# Tuning a minibinder against Legionella Hbp

The target is the hemin binding protein Hbp from Legionella.

Target sequence: MTLKSLSIAFVSALVISGSSFAFNSPSSCPDANLIKSTKMALAQTLLRDMYLTYNLSKYGTQNSWLFTMGPIPAESAEKAVAEGNKRLVNLSGNPVPQQDEEEIWVCVYNMRDDHTLAVAFQSDSMLSPLKVKQLLNTRH

Starting binder: MSKATVTKIETEDGVTLQLDVTAANEEEALIIRALALAIGKMFGFPPGKSPKLSKEDEKKFEKQLKELAEEFNKNPSSSSNPESFRLRFPVPKN

The two are predicted to dock like this:
Amino acid sequence: MTLKSLSIAFVSALVISGSSFAFNSPSSCPDANLIKSTKMALAQTLLRDMYLTYNLSKYGTQNSWLFTMGPIPAESAEKAVAEGNKRLVNLSGNPVPQQDEEEIWVCVYNMRDDHTLAVAFQSDSMLSPLKVKQLLNTRH
Amino acid sequence: MSKATVTKIETEDGVTLQLDVTAANEEEALIIRALALAIGKMFGFPPGKSPKLSKEDEKKFEKQLKELAEEFNKNPSSSSNPESFRLRFPVPKN
């Protein structure tokens, strides 16, 4: 039962769907090549000398996605972004959107190096236009 | 107040390491969730199966999660719209 601790309990595989409530259901994950060409824009420290790099984009889908990649050891946020962009060459995969226990849609990508996680989180239902602008403004 | 807590749950089937987080906002919640999943990846967790960890590796993983939580707790944020979540990392026996 390996996925139950980190993902949703998919109890309702049933098609009670037909509800407009599925408007937030993404049909596809961001394309890995678009992620690579868009690059990482920002980094958030949570641990000393350890960062999560991220960017926000639609990546050619109908939804907005917060793409994250880490952990990245670095001396600063700027160096973390540079290292993250260097590691993007290792990104691959064509995932399908999965919904976790918190009902957040996620896309999990492969990284050739074993210690880097690459995940996109759907953000349409959780971010306002003002929050998106604020997030993008931290690039500069 | 934002806060993260790691709990070790022992059962007959093994150990589950549980991370409980209350974050100040959605962005903070998604970021610490991503970091916790990245740590889990280093030890062979999702996507896929729960790894069979040696007791040494289980202890290292627990320590890494606790260090993440401790670092998160050093700079607590006030919140008007807190976001809470829970991650579980089951480590089966043997």
């Amino acid at each position: 039962m390996t996925l139950k601790s980190l993902s949703i309990a998919f109890v309702s595989a049933l098609v009670i769907s037909g509800s407009s409530f599925a408007f937030n259901s993404p049909s596809s994950c961001p394309d890995a090549n678009l992620i690579k060409s868009t690059k990482m824009a920002l980094a958030q420290t949570l641990l000393r000398d350890m960062y999560l790099t991220y960017n926000l984009s639609k990546y050619g889908t109908q939804n907005s996605w917060l793409f994250t990649m880490g952990p990245i050891p670095a001396e600063s946020a700027e160096k973390a972004v540079a290292e993250g962009n260097k590691r993007l060459v290792n990104l691959s995969g064509n995932p399908v959107p999965q919904q976790d226990e918190e009902e957040i849609w996620v896309c999990v990508y492969n990284m050739r190096d074993d210690h880097t996680l690459a995940v996109a989180f759907q953000s349409d239902s959780m971010l306002s236009p003002l929050k998106v602008k604020q997030l993008l403004n931290t690039r500069h | 107040m934002s806060k993260a807590t790691v709990t070790k749950i022992e059962t007959e089937d093994g150990v589950t390491l549980q991370l409980d987080v209350t974050a100040a906002n959605e962005e903070e919640a998604l970021i610490i969730r991503a970091l916790a999943l990245a740590i889990g990846k280093m030890f062979g967790f999702p996507p896929g199966k729960s790894p069979k960890l040696s007791k040494e590796d289980e202890k290292k993983f627990e320590k890494q999660l606790k260090e993440l939580a401790e670092e998160f707790n050093k700079n607590p944020s006030s919140s008007s719209n807190p976001e809470s979540f829970r991650l579980r990392f089951p480590v089966p026996k043997n």

All structures and binding verdicts here come from computation, not measurement.

## 1. E26V, R33V, K49T

The E26V/R33V/K49T mutant is predicted to bind more weakly than the starting design, which remains the template (the best design so far). On binder helix 1, R33 forms a salt bridge with target D100 and rests against E102 and F121. Binder E26 only grazes target S123, and loop residue K49 has no lasting contact. The mutant cannot be placed reliably. Losing the salt bridge is the likeliest cause, though no substitution is isolated.

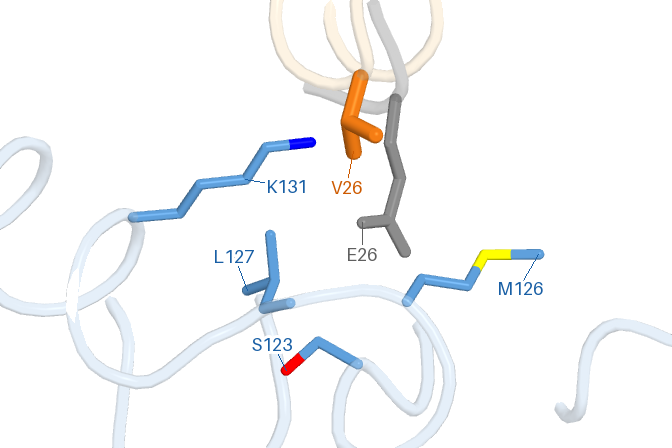
E26V overlaid on the earlier pose near target S123, M126, L127 and K131, with the old side chain gray, the new one orange and target residues blue. Only one of the repeated predictions is pictured each time, with dashes for its possible hydrogen bonds; the text counts only contacts that most of the models share.

## 2. S77K

Under S77K, predicted affinity rises. The binder's loop serine makes no steady contact, whereas lysine hydrogen-bonds to the backbone of target L135. The binder shifts, bringing its E26, L37 and Q64 against target S123, F121 and L47 respectively, while its E71 leaves target L46. These gains apparently outweigh placing lysine near the positive target R139. S77K joins the template.

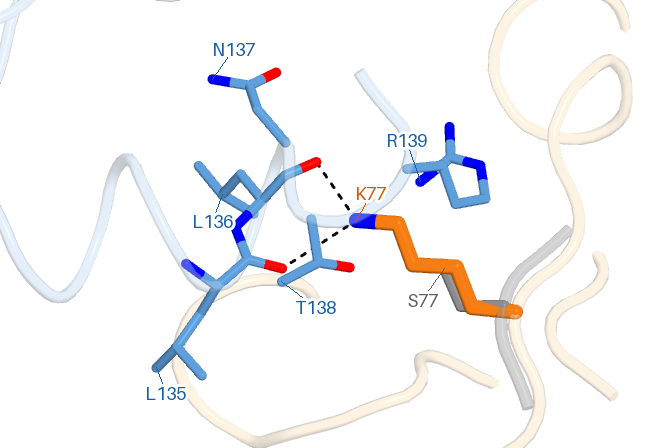
S77K near target L135 through R139, with the old binder overlaid on the new pose.

## 3. R33P

Relative to the template, R33P is predicted to strongly disfavor complex formation. It removes the arginine that pairs with target D100 and lies against E102, I104 and F121, and no dependable binding mode remains. Proline also lacks the backbone NH a helix needs, so distortion of helix 1 may add to the damage.

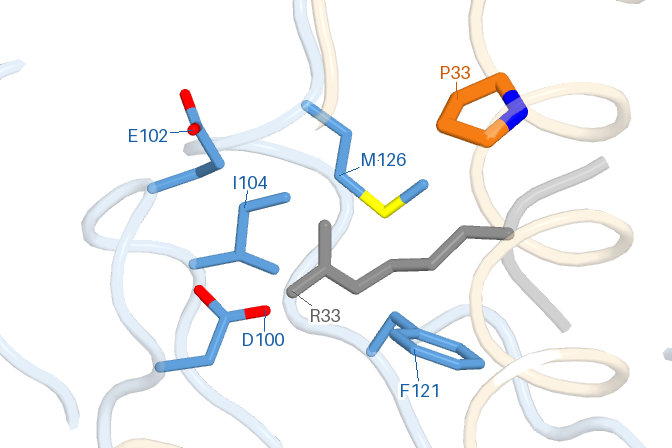
R33P beside target D100, E102, I104 and F121.

## 4. R33D, A34L, G48N

With R33D, A34L and G48N, modelled binding is greatly diminished. Aspartate would put a negative charge where arginine paired with target D100, and leucine may crowd the spot where alanine meets target T68 and F121. Binder G48 is a loop residue without a regular partner. The mutant has no trustworthy placement, so both explanations are inferences.

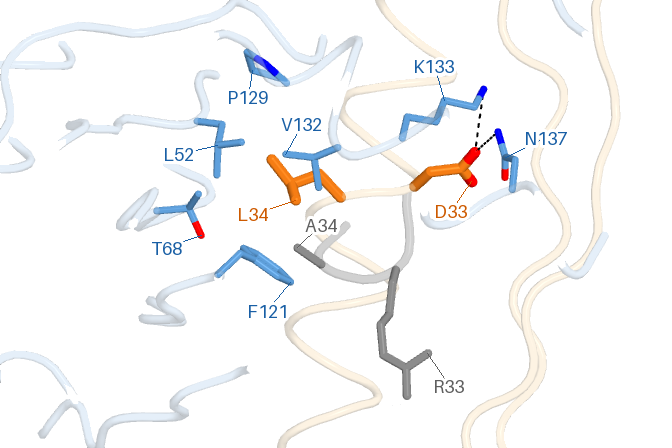
A34L and R33D, with target residues including L52, T68 and F121.

## 5. M42V

Against the template, the M42V mutant is a weaker binder in the prediction. This helix 1 methionine touches target M50 and P71, and with valine the docking becomes uncertain. A shorter, beta-branched side chain probably reaches those partners poorly and suits the helix less.

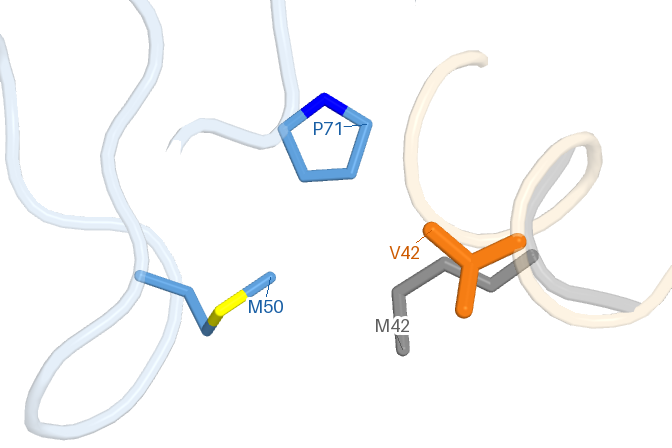
M42V superimposed on the earlier pose, beside target M50 and P71.

## 6. I39F

Under I39F, computed affinity falls. The helix 1 isoleucine just brushes target L46 and L47, and the phenylalanine version finds no convincing pose. The rigid ring may not fit there, although such light contacts say little about the cause.

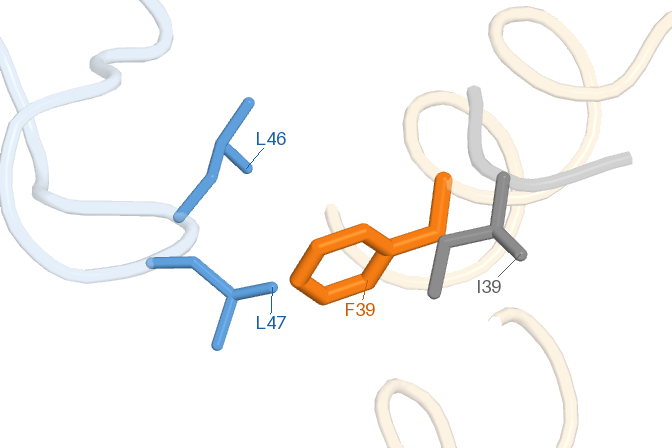
I39F next to target L46 and L47.

## 7. A38S

Relative to the template, A38S seems to favor complex formation in the model. Alanine in helix 1 only skims target G70, P71 and L117. With serine the binder moves, setting this residue against target L46 and binder M42 against target L47. No serine hydrogen bond to the target appears, so the benefit may come from the new seating. A38S is carried forward.

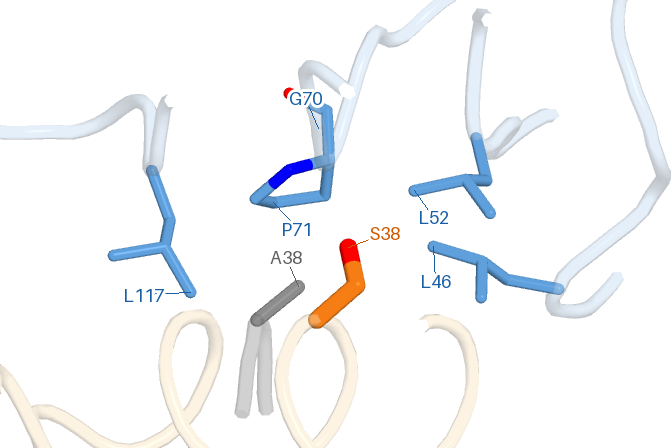
A38S among target L46, L52, G70, P71 and L117.

## 8. T11S, F45G, V91I

Here T11S, F45G and V91I come together, and predicted binding is diminished. None of these binder positions (strand 1, a loop and strand 3) holds a steady target contact before or after. The pose changes, with binder P47 reaching target D114 and binder F72 engaging target R139, but those gains do not explain the decline.

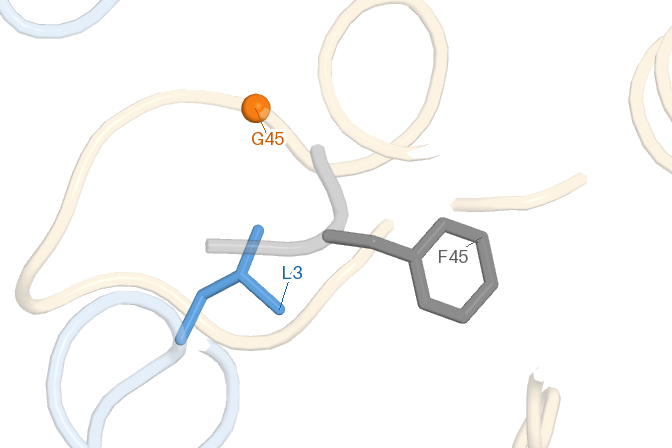
F45G with target L3, the old binder superimposed on the new pose.

## 9. E26Y, E27T, S38W

The E26Y/E27T/S38W mutant is expected to bind far more weakly than the template. Both helix 1 glutamates hydrogen-bond to target S125, and E26 also bonds to the backbone of target D124. Tryptophan needs much more room than serine occupies beside target L46. No reliable complex emerges, and either lost hydrogen bonds or crowding could be responsible.

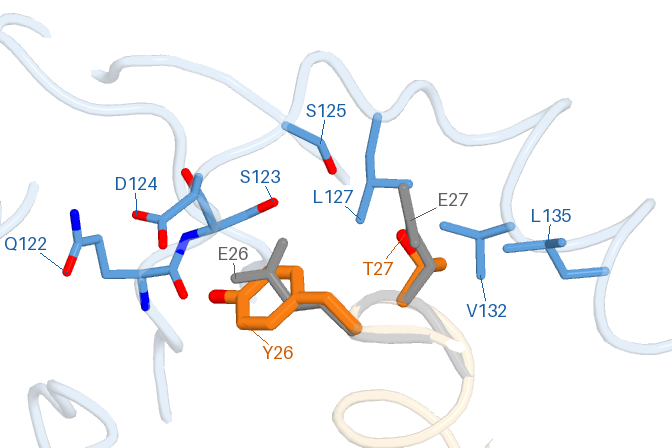
E26Y and E27T overlaid on the earlier pose, near target S123, D124, S125 and L135.

## 10. S38M

Under S38M, modelled affinity moves downward. Where serine touches target L46, methionine reaches L52, M69, G70 and L117. The binder shifts, and its E27 gains a salt bridge with target K131, but its I31 loses target L66 and V132 and its L35 loses target Q44. The longer side chain seems to buy local contact at the expense of packing elsewhere along the helix.

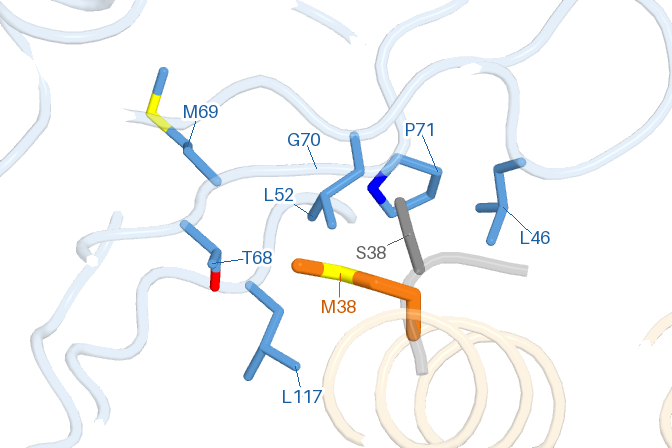
S38M among target L46, L52, M69, G70 and L117.

## 11. Q64D

Compared with the template, Q64D is predicted to favor complex formation. On binder helix 2, aspartate keeps glutamine's contact with target L47 and adds a salt bridge with target R48, the likely source of the gain. As the pose adjusts, binder I39 settles against target L46 and L47, while binder M42 leaves L47. The template takes on Q64D.

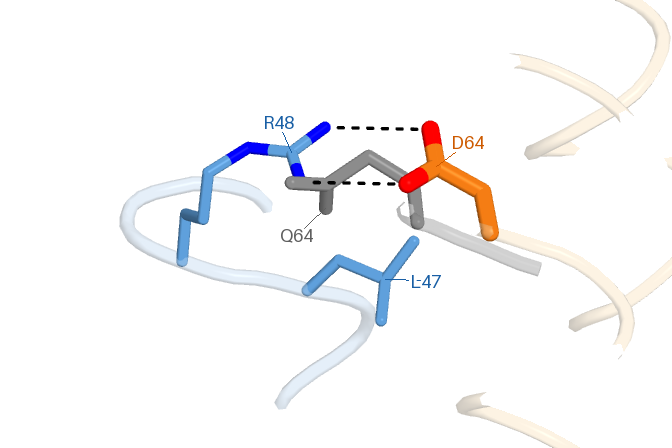
Q64D beside target L47 and R48.

## 12. G40D

With G40D, computed binding is sharply diminished. This helix 1 glycine has no persistent target contact, yet the mutant loses any well-defined pose. The contacts do not explain this; perhaps the binder's own fold cannot accommodate a charged side chain here.

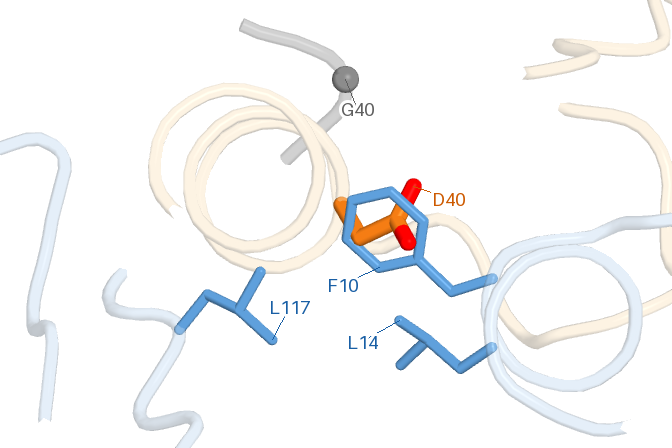
G40D placed on the earlier pose, with target F10, L14 and L117.

## 13. E26K, L35A

The E26K/L35A mutant is predicted to bind more tightly than the template. Binder E26 hydrogen-bonds to target S123 and the D124 backbone, but sits near that aspartate's negative charge. Lysine removes the mismatch and bonds to the backbone of target Q122. Further along helix 1, L35 leans on target Q44, L46 and L52, while alanine only grazes the two leucines.

Nearby contacts rearrange: binder L30 gains target L66, and binder I31 trades target V132 for L52. Charge relief is a plausible reason, but neither substitution is tested alone. Both enter the template.

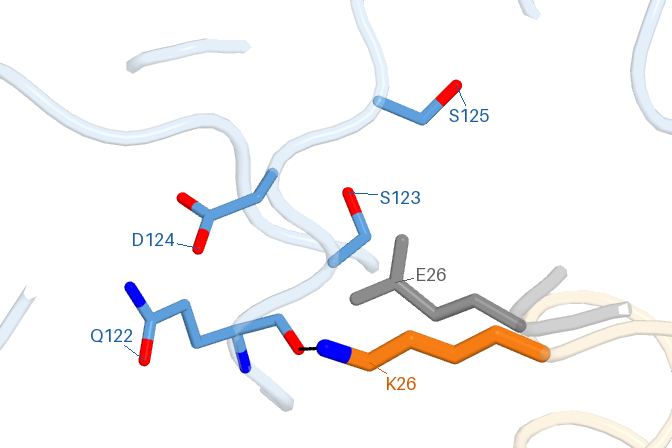
E26K alongside target Q122, S123, D124 and S125.

## 14. I31V

Under I31V, expected affinity drops. This helix 1 isoleucine nestles among target L52, Y54, L66 and L136, whereas valine reaches only Q44 and L136. Despite new contacts elsewhere, removing a single carbon seems to leave this hydrophobic patch underfilled.

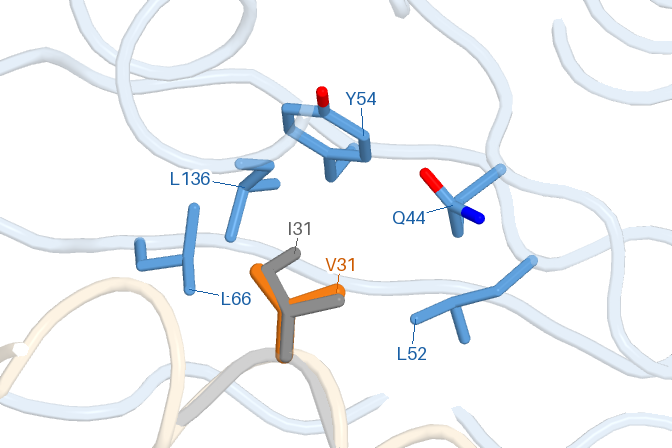
I31V among target Q44, L52, Y54, L66 and L136.

## 15. S38I, K77L

Relative to the template, S38I with K77L leaves predicted complex formation about the same. Isoleucine retains serine's current contacts with target G70 and P71 and adds L46, L52 and L117. Leucine gives up lysine's hydrogen bond to the target L135 backbone and hardly reaches L135 or T138. A gain and a loss may cancel, or both effects may be small. Neither substitution is kept.

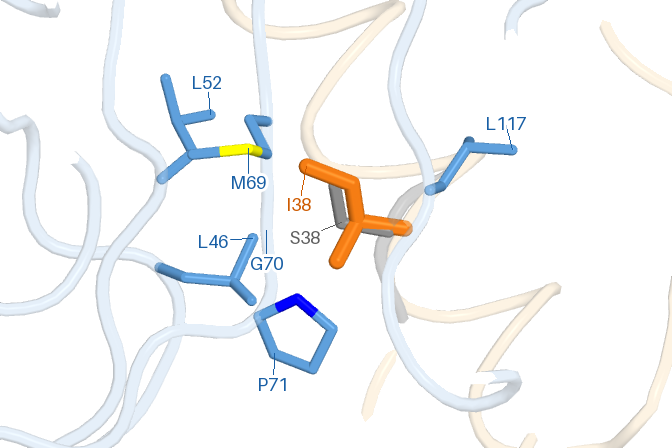
S38I surrounded by target L46, L52, G70, P71 and L117.

## 16. L30Q

Here the substitution is L30Q, and modelled binding is diminished. The helix 1 leucine lies against target L66, I104, F121 and S123. Glutamine keeps L66 and F121 and hydrogen-bonds to the target Q122 backbone, while binder R33 loses target E102. The new bond apparently fails to repay putting a polar amide on a largely nonpolar surface.

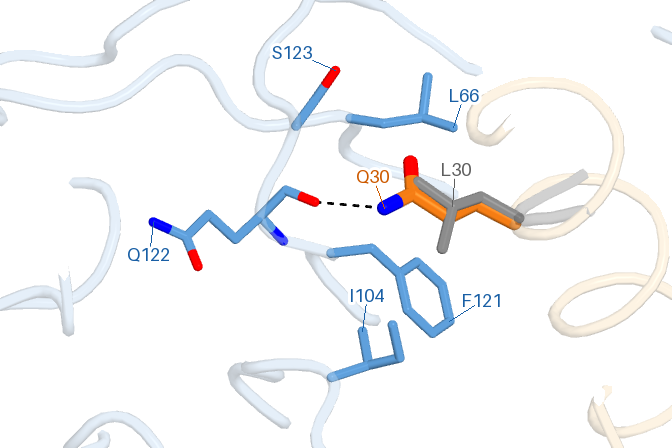
L30Q near target L66, I104, F121, Q122 and S123.

## 17. I31F, I39V

The I31F/I39V mutant and the template are predicted to bind about equally. Phenylalanine retains target Y54, L66 and L136 but loses L52, and valine at binder position 39 still touches target L47. Together with I31V, this suggests that position 31 tolerates extra hydrophobic bulk better than trimming. The template is unchanged.

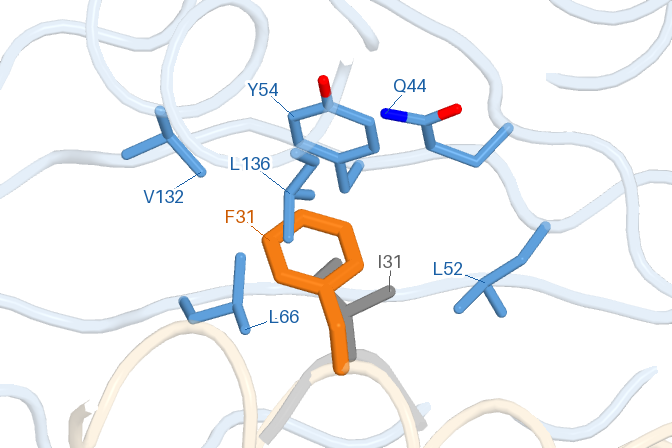
I31F among target L52, Y54, L66 and L136.

## 18. E27I, P47F, P90R

Under E27I, P47F and P90R, predicted affinity moves upward. Binder loop residue P47 has no stable contact in the template, while phenylalanine covers the hydrophobic target residues V108, L117 and V119. At binder position 27, isoleucine replaces a hydrogen bond to target S125 with simple packing and loses target V132. Position 90, on binder strand 3, has no steady contact either way. The aromatic contact is the most suggestive change, but its effect is not isolated. All three are kept.

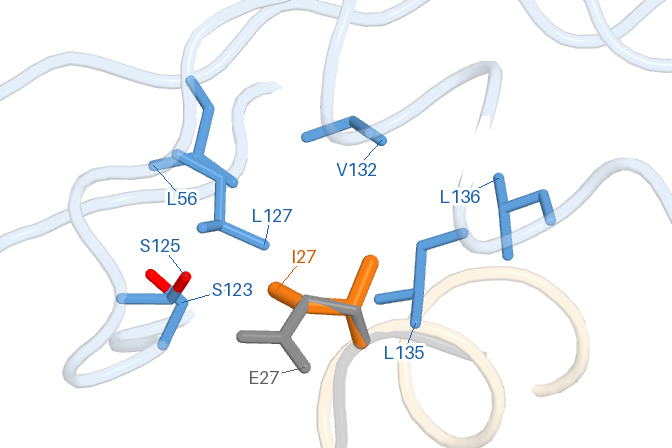
E27I near target S123, S125, V132 and L135.

## What this target wants from a binder

The best design is mutant 18, which carries E26K, E27I, L35A, A38S, P47F, Q64D, S77K and P90R. It has a confidently modelled interface and is predicted to bind far better than the start.

Final sequence: MSKATVTKIETEDGVTLQLDVTAANKIEALIIRAAALSIGKMFGFPFGKSPKLSKEDEKKFEKDLKELAEEFNKNPKSSSNPESFRLRFRVPKN

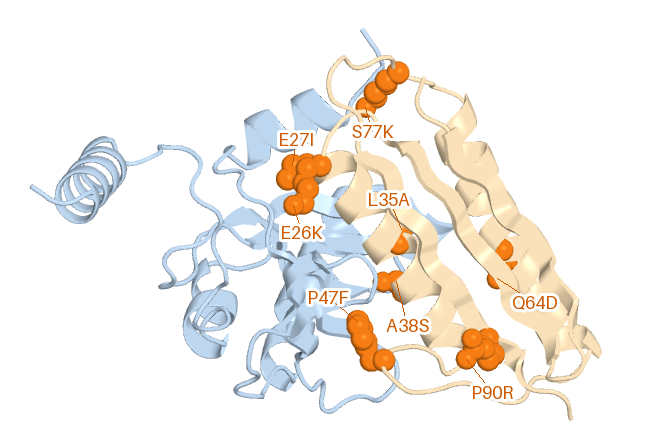
The whole final complex, with the target pale blue, the binder pale orange and side chains that differ from the start as orange spheres.

The predictions favor a hydrophobic face on binder helix 1, with L30, I31 and A34 covering target L52, Y54, L66, I104 and F121, and a long M42 reaching target P71. Serine is favored at binder position 38, where larger residues bring no net gain. An aromatic residue at binder position 47 appears to suit target V108, L117 and V119.

Around that core, the models favor complementary charges: in the final complex, binder K26, R33 and D64 pair with target D124, D100 and R48 respectively. Binder K77 adds a hydrogen bond to the target L135 backbone.

On the binder, the predictions argue against replacing R33, making L30 polar, shortening I31 or M42, and putting phenylalanine at 39 or aspartate at 40. Extra contact at one position is best avoided when it costs packing along the rest of helix 1.